Changing a minibinder against bacteriophage lambda head decoration protein D

The target was bacteriophage lambda head decoration protein D, from Deinococcus.

Target sequence: MTNIVRSPRASVDTTSAQFAQQHAGKILGEDVAAGQPMELRPDGKLWRFAGTANSVFFGIAPRSGRTGQPMTAYGLSTQFRAADQTLTIGKTYFLSDTVGEISDTAGTKDANGSFFAVGTSDLIVTRSFGKVG

Starting minibinder: DDDEDEDEEEMDEYYEKVAKKLLKNLGSISEAQARQIVKTMRRNFRKEGKSAKERVQLFDNFLKHVEKW

Co-folded model of the target and the binder:
Amino acid sequence: MTNIVRSPRASVDTTSAQFAQQHAGKILGEDVAAGQPMELRPDGKLWRFAGTANSVFFGIAPRSGRTGQPMTAYGLSTQFRAADQTLTIGKTYFLSDTVGEISDTAGTKDANGSFFAVGTSDLIVTRSFGKVG
Amino acid sequence: DDDEDEDEEEMDEYYEKVAKKLLKNLGSISEAQARQIVKTMRRNFRKEGKSAKERVQLFDNFLKHVEKW
Repeated sequence: MTNIVRSPRASVDTTSAQFAQQHAGKILGEDVAAGQPMELRPDGKLWRFAGTANSVFFGIAPRSGRTGQPMTAYGLSTQFRAADQTLTIGKTYFLSDTVGEISDTAGTKDANGSFFAVGTSDLIVTRSFGKVG
Repeated sequence: DDDEDEDEEEMDEYYEKVAKKLLKNLGSISEAQARQIVKTMRRNFRKEGKSAKERVQLFDNFLKHVEKW
């Protein structure tokens, strides 16, 4: 029901990132902020996650970026500072029906939950690139 | 808090089991990735002041979460 307040200091934990699913070389189709979930659309570009037809979940943005810039996507097993609010440690978090947001409640575009809270500000990504949820 | 750290040897067996379950449930991850997930989550839970018992419960919740994938 409620989207988490995204951290203005969203960042990927560098230790977890060394072993996390990553994909370099994709180009942004729109501006994104650090910590926002993304999707790969048929145009071959990364967009904020919206559940667009024929798109696939493609991790989170490790930094803010502008349309046309390259962006490395961080996926499964990435731990990142996501929230400027207190998360419930041990709870599942979801891709939101609101574009580019993460929710504390399952929506129509993510029933299983793509994130898990490992700290009061931190999530781990538990969904692989392209996995249907 | 030191008692929780000294019990790490018993808990190592538990955490090895967690890593094996992650390897089975998270698809195409390596054994090294599974161990790193556990290590980083343990670090985060300790930073949040979670006791050894609380950390076990949190990992059990995490395993239930990943089993849905």

Every structure and outcome here was predicted by a model, and none was checked by experiment.

1. The Leu26Lys and Gln33Lys mutant was predicted to be a far weaker binder than the starting design, the first baseline. Binder Gln33 had rested against target Phe19 and hydrogen-bonded to its backbone; Lys33 did neither, lying against target Leu76 instead. At binder position 26, a Leu76 contact gave way to a hydrogen bond with the target's Thr126 backbone, apparently too little compensation.

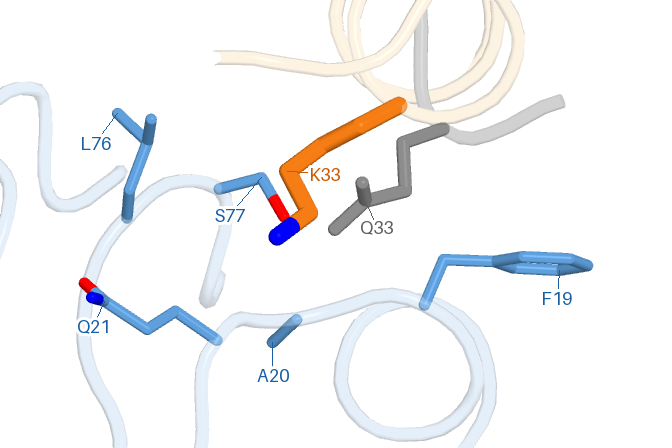
Gln33Lys near target Phe19 and Leu76, with the old side chain gray, the new one orange and target residues blue. Dashes in these pictures mark polar contacts in a single prediction; the description keeps to bonds found in a majority of the models.

2. Modelled binding for the Ile29Val, Thr40Tyr and His65Tyr mutant was far below the baseline's. Binder Val29 still met target Leu76, but Tyr40 left target Gln79 for Thr15 and Ser16. Binder Tyr65 gained a hydrogen bond to the target's Gly113 backbone while losing histidine's bond to Thr92. The bulky rings may have fitted poorly, since contacts elsewhere also slipped.

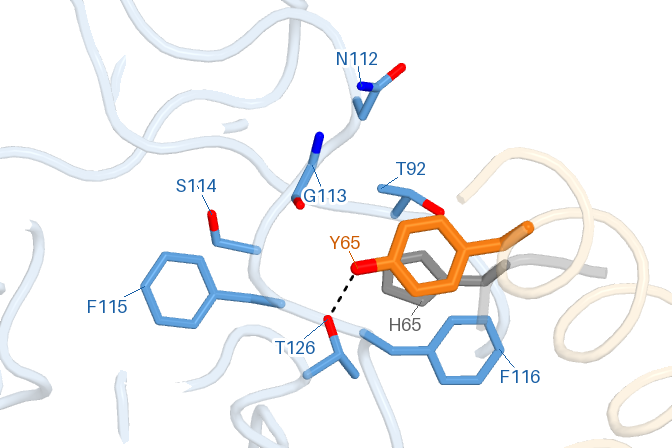
His65Tyr with target Thr92, Gly113, Phe116 and Thr126.

3. When introduced together, Gln36Leu, Arg43Met and Phe62Val severely impaired predicted binding. Binder Gln36 had touched target Phe19, Phe62 had leaned on target Phe116 and Thr126, and Arg43 had no consistent partner. The mutant could not be placed reliably on the target, so the idea that valine was too short remained a guess.

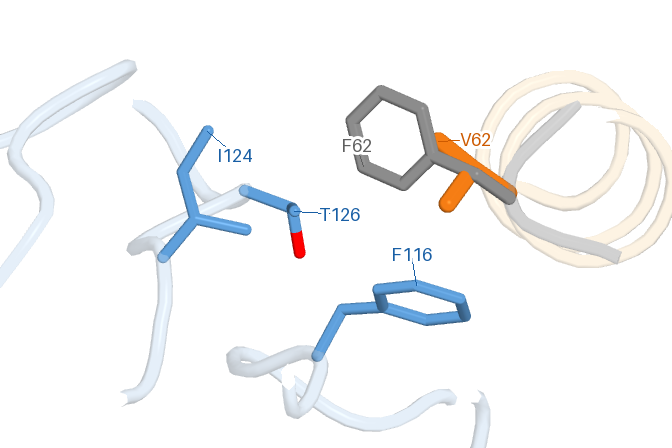
Phe62Val, overlaid on the baseline's pose, with target Phe116, Ile124 and Thr126.

4. The set Asn44Asp, Phe45Met and Glu48Pro greatly underperformed the baseline in the predictions, yielding no trustworthy complex. Originally, binder Asn44 had hydrogen-bonded to target Gln79, while Phe45 and Glu48 covered the patch around target Ile89. Proline lacks the backbone hydrogen that helices use for bonding, so it may have disturbed the binder's second helix.

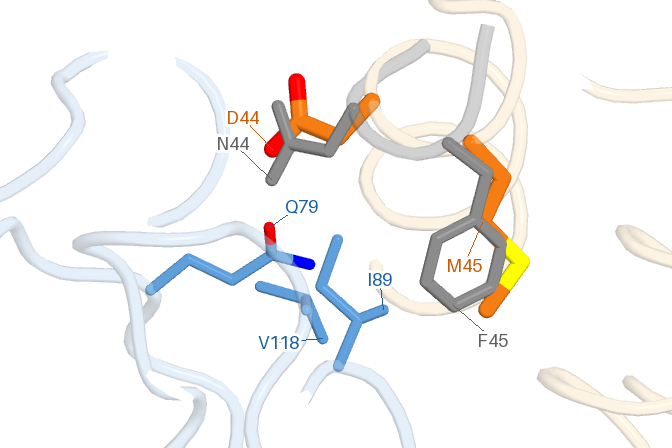
Asn44Asp and Phe45Met, overlaid on the baseline's pose, with target Gln79, Ile89 and Val118.

5. If I had to sum up the prediction for Gln36Leu with Glu48Leu, it would be much worse. Binder Leu36 kept the contact with target Phe19. Leu48, however, only grazed target Ile89, Val118 and Gly119, and lost glutamate's hydrogen bond to the Thr120 backbone. Removing a negative charge near target Asp122 might have looked helpful, but did not rescue this pair.

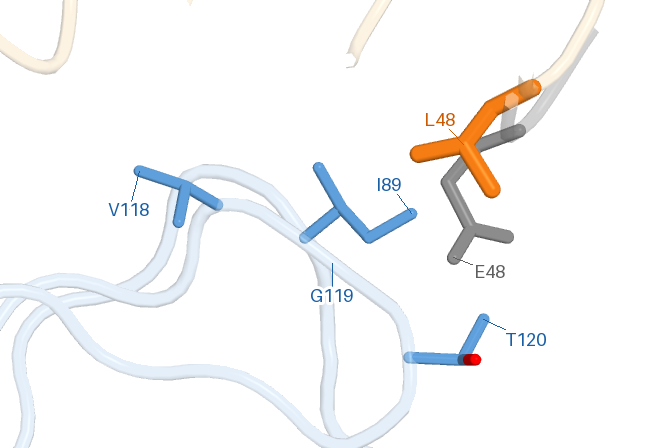
Glu48Leu with target Ile89, Val118, Gly119 and Thr120.

6. Let's talk about Gln33Ile with Glu48Trp. The pair hurt predicted binding. Binder Trp48 lay against target Ile89, Gly119 and Thr120 without glutamate's hydrogen bond, and Ile33 merely brushed target Phe19 and Ser77. An isoleucine side chain cannot bond to the Phe19 backbone as glutamine had, which plausibly contributed.

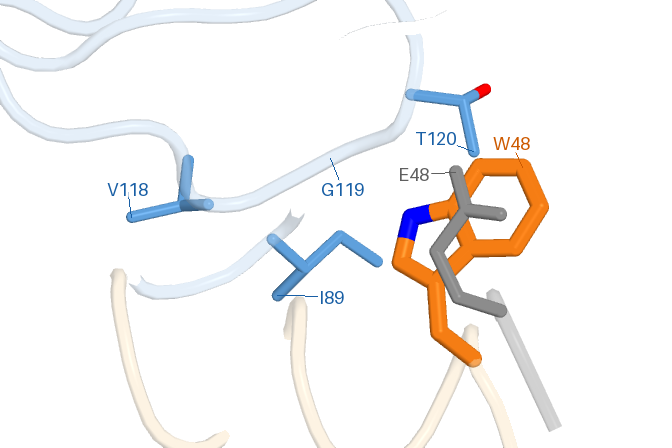
Glu48Trp beside target Ile89, Gly119 and Thr120.

7. The Thr40His, Lys50Ile and His65Met mutant was computed to be a much weaker binder than the baseline. Binder His40 hydrogen-bonded to target Gln79, while Ile50 lost lysine's faint touch on target Ile89. Binder Met65 spread across target Gly113 to Phe116 but gave up the hydrogen bonds to Thr92 and Thr126. Broader packing may have been a poor substitute for those polar links.

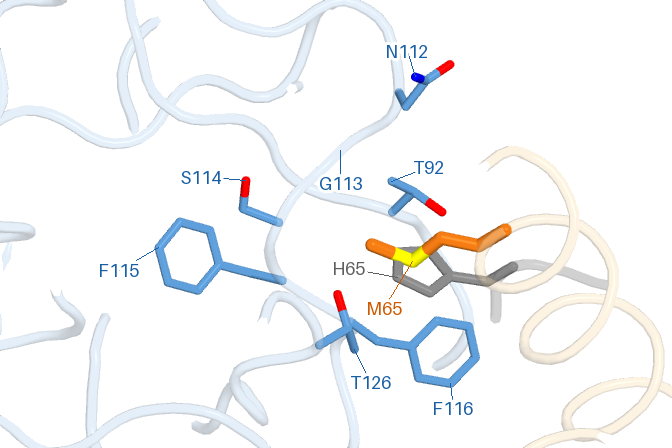
His65Met with target Thr92, Gly113 to Phe116, and Thr126.

8. Predicted binding strength for Leu26His, Ile37Met and Phe62Trp was far lower than the baseline's. Binder His26 let go of target Leu76, which the longer Met37 now reached, and Trp62 stayed on target Phe116 and Thr126. Elsewhere, binder Ala32 came off target Phe19 and Asn61 off target Phe116, suggesting that the larger side chains shifted the fit.

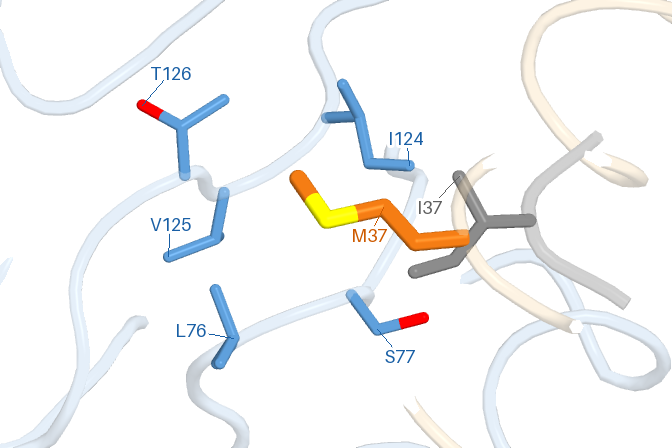
Ile37Met with target Leu76, Ser77, Ile124 and Thr126.

9. Introducing Arg43Gln, Phe45Ile and Glu48Phe sharply reduced modelled binding and left no dependable arrangement to inspect. In the baseline, binder Phe45 had covered target Ile89 and Val118, with Glu48 alongside and Arg43 unengaged. Isoleucine is smaller than phenylalanine and branches near the backbone, so it may have covered that hydrophobic patch poorly.

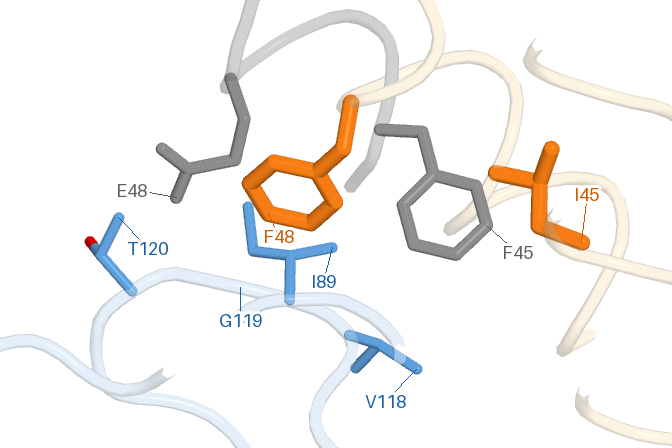
Glu48Phe and Phe45Ile with target Ile89, Val118, Gly119 and Thr120.

10. The pair Glu48Val and Phe62Tyr fell far short of the baseline in the predictions, and its position on the target was uncertain. Valine removed the carboxylate that had bonded to target Thr120, while tyrosine added a hydroxyl to the ring that had met target Phe116. Burying an unpaired hydroxyl is costly, but either change could have been responsible.

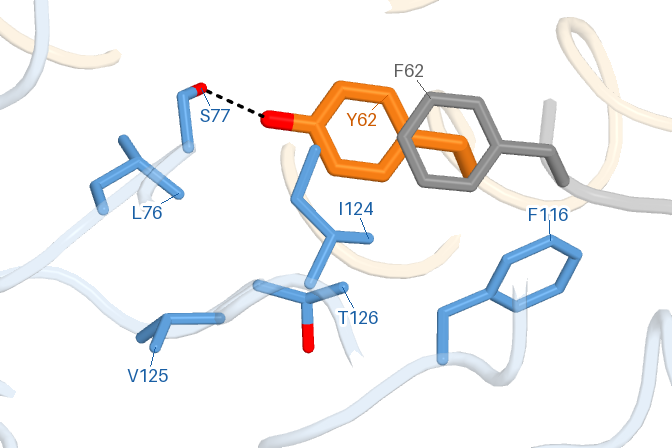
Phe62Tyr with target Leu76, Phe116, Ile124 and Thr126.

11. In a word, the prediction for Phe62Met with Trp69Ser was better, and this mutant became the baseline. Binder Met62 kept the contacts with target Phe116 and Thr126. Ser69 only skimmed target Gly113, abandoning tryptophan's backbone hydrogen bond there and its packing on Asn112, Arg127, Lys131 and Gly133. Elsewhere, binder Arg43 gained a hydrogen bond to target Gln79, and Glu48 lost its bond to target Thr120. Flexible methionine, or the removal of tryptophan, may have let the helices settle better.

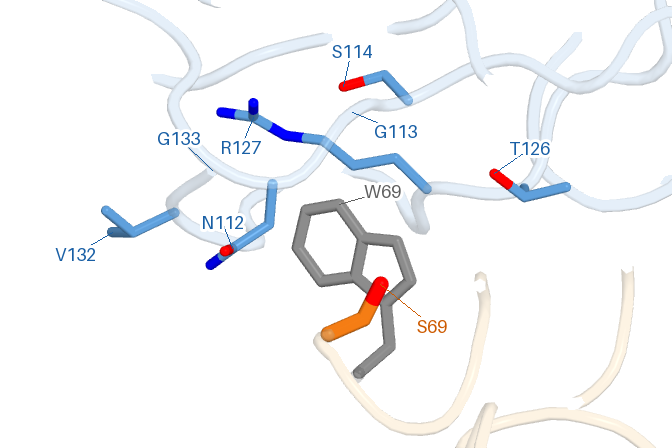
Trp69Ser with target Asn112, Gly113, Arg127 and Gly133.

12. Consider Glu48Asn with Lys50Trp. These changes badly hurt predicted binding relative to the new baseline. Both original binder residues had rested on target Ile89, probably through the hydrocarbon stretches of their long side chains. A short amide and a bulky ring might not reproduce that, though no reliable complex emerged to show it.

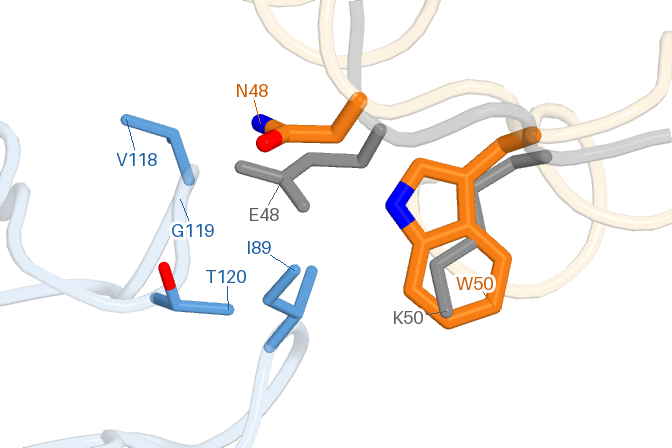
Glu48Asn and Lys50Trp near target Ile89 and Val118 to Thr120.

13. The Leu26Val and Phe45Leu mutant was expected to bind far more weakly than the baseline, and could not be positioned with confidence. Binder Leu26 had contacted target Leu76, and Phe45 had contacted target Ile89 and Val118. Both replacements were smaller but still hydrophobic, hinting that size or shape mattered at one or both sites.

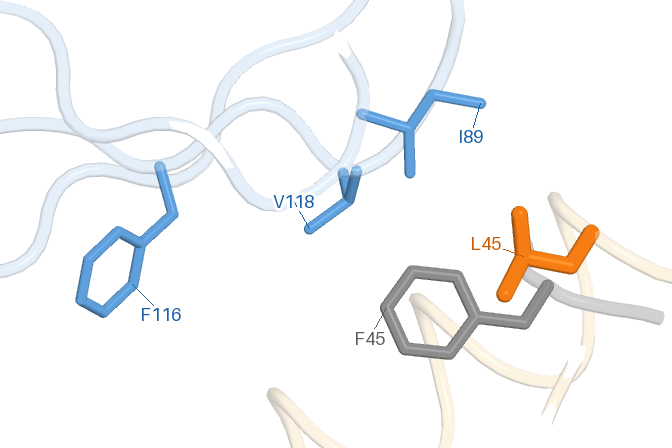
Phe45Leu with target Ile89, Phe116 and Val118.

14. Computed binding for Ser28Glu, Gln33Glu and Asn61Gln came out far below the baseline's. Binder Glu28 gained a hydrogen bond to target Ser128, but Glu33 and Gln61 lost those to the backbones of target Phe19 and Gly90, respectively. Glutamate resembles glutamine in shape yet normally cannot donate a hydrogen bond, which may explain its looser hold on Phe19.

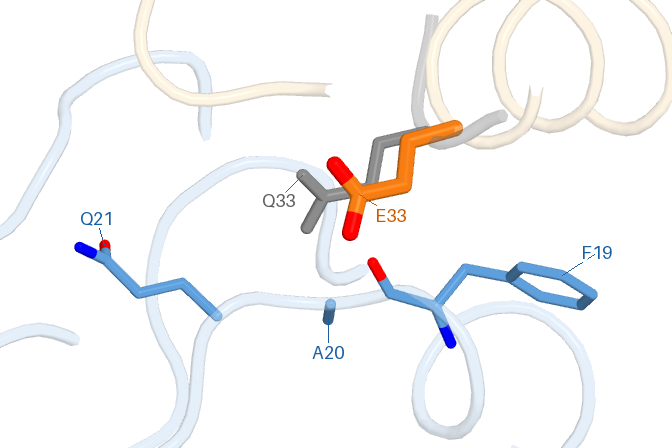
Gln33Glu with target Phe19, Ala20 and Gln21.

15. When introduced into the binder, Lys39Arg and Asn44Ser had little effect on predicted binding and were not kept. Binder position 39 made no lasting contact either way. Ser44 preserved both asparagine's hydrogen bond to target Gln79 and its contact with Val118, so a smaller polar side chain seemed sufficient.

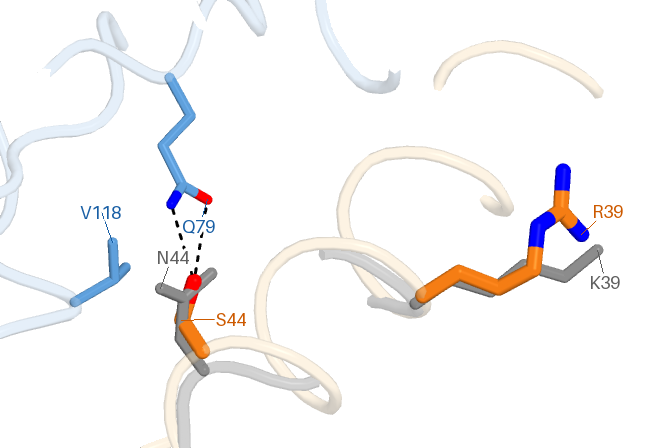
Asn44Ser and Lys39Arg with target Gln79 and Val118.

16. The pair Gln36Asn and Thr40Leu roughly matched the baseline in the predictions and was not adopted. Binder Asn36 stayed on target Phe19 and added hydrogen bonds to Ser77. Binder Leu40 retained target Gln79 and Ile124 and also reached Ser16. The added contacts brought no clear gain, for reasons the structure did not reveal.

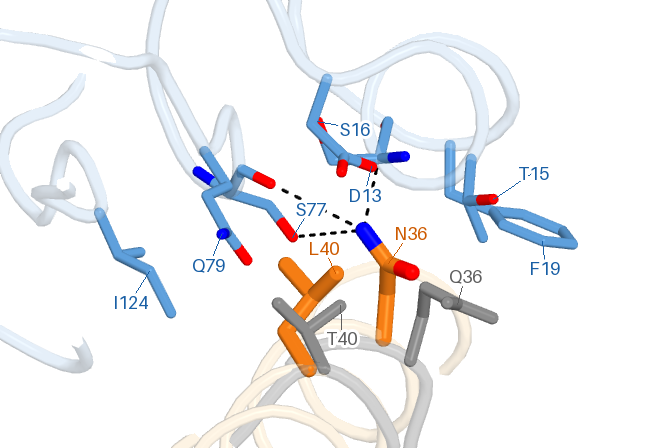
Thr40Leu and Gln36Asn with target Ser16, Phe19, Ser77, Gln79 and Ile124.

17. My one-word summary of the prediction for Ala19Leu, Thr40Leu and Arg55Gln would be better, and all three entered the baseline. Binder Leu40 kept target Ile124 and traded Gln79 for Ser16, while binder Gln36 gained a hydrogen bond to the target's Thr15 backbone. Binder positions 19 and 55 had no stable target contact before or after. Crediting Leu40 was tempting, but it had also appeared in the neutral mutant 16, so the other changes may have helped through the binder's own fold.

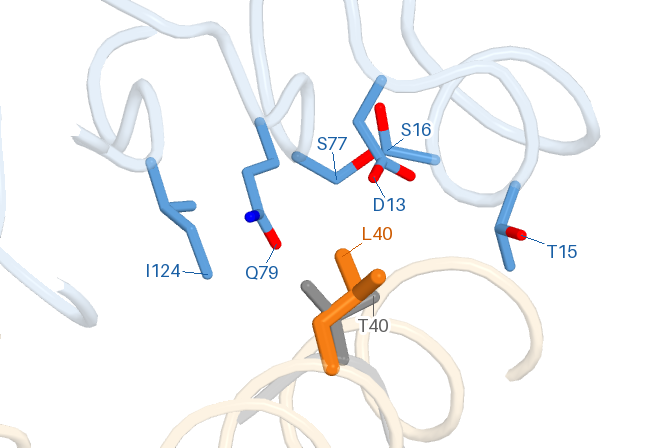
Thr40Leu with target Thr15, Ser16, Gln79 and Ile124.

18. Let's turn to Arg43Gln with Leu58Ile. The pair greatly weakened predicted binding, leaving no credible placement on the target. By now binder Arg43 formed a salt bridge with target Asp13 and a hydrogen bond to Gln79, while Leu58 sat against target Ile89. Neutral glutamine cannot form that bridge, a plausible cost, though isoleucine's different branching could also have mattered.

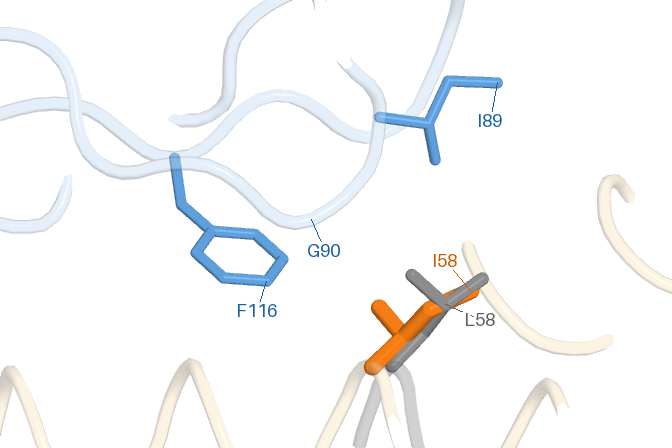
Leu58Ile, overlaid on the baseline's pose, with target Ile89, Gly90 and Phe116.

19. The Gly27Ala and Ser69Gln mutant was predicted to bind about as well as the baseline, which stayed in place. Neither original binder residue had a persistent target contact. Ala27 lightly touched target Leu76 and Ser128, and Gln69 hydrogen-bonded to the backbones of target Asn112 and Gly113. Such bonds at a chain's end may do little more than replace bonds to water.

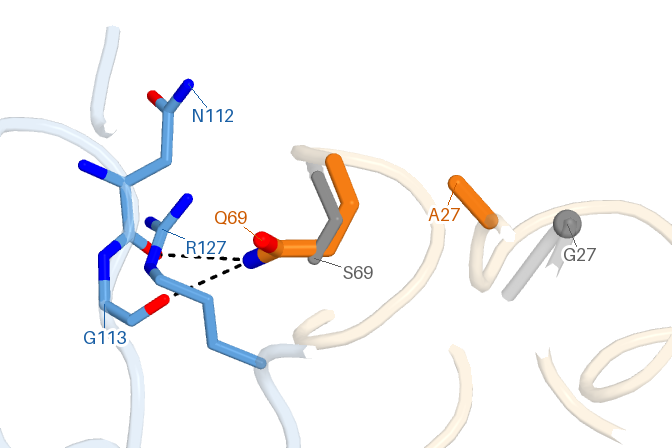
Ser69Gln and Gly27Ala with target Asn112, Gly113 and Arg127.

The best design was mutant 17, carrying Phe62Met and Trp69Ser together with Ala19Leu, Thr40Leu and Arg55Gln. It was predicted to bind far better than the starting design, with a confidently modelled interface.

Final sequence: DDDEDEDEEEMDEYYEKVLKKLLKNLGSISEAQARQIVKLMRRNFRKEGKSAKEQVQLFDNMLKHVEKS

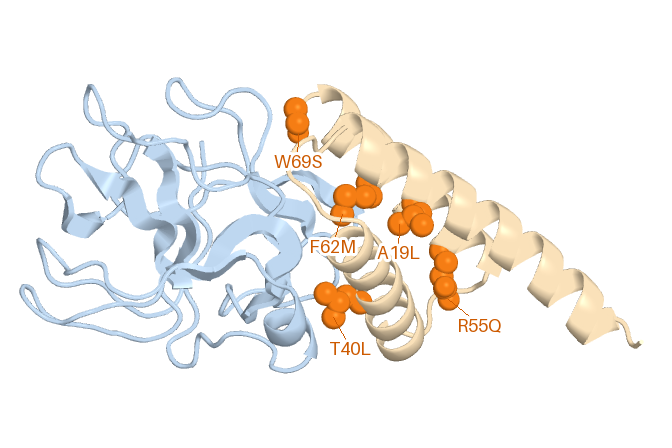
The whole final complex, with the target pale blue, the binder pale orange and side chains that differ from the start as orange spheres.

The predictions favored an interface carried by the binder's second and third helices, mixing hydrophobic packing with specific polar links. On the second helix, they favored Gln33 for its bond to the target's Phe19 backbone, leucine at 40 against target Ser16 and Ile124, and a positive Arg43 near target Asp13. Either asparagine or serine at 44 served target Gln79, while aromatic Phe45 and long, polar Glu48 covered target Ile89. On the third helix, the favored design placed Leu58 against target Ile89, Asn61 at the target's Gly90 backbone, flexible Met62 against target Phe116, and His65 where it bonded to both target Thr92 and Thr126. Binder position 69 needed no large side chain.

The predictions disfavored every mutant that replaced binder Gln33, Phe45, Glu48 or His65, or put valine, tyrosine or tryptophan at 62 or an aromatic ring at 40. Because changes always came in groups, these were cautions rather than verdicts on single residues. Overall, the modelled results favored preserving those anchors over adding bulk or collecting extra contacts.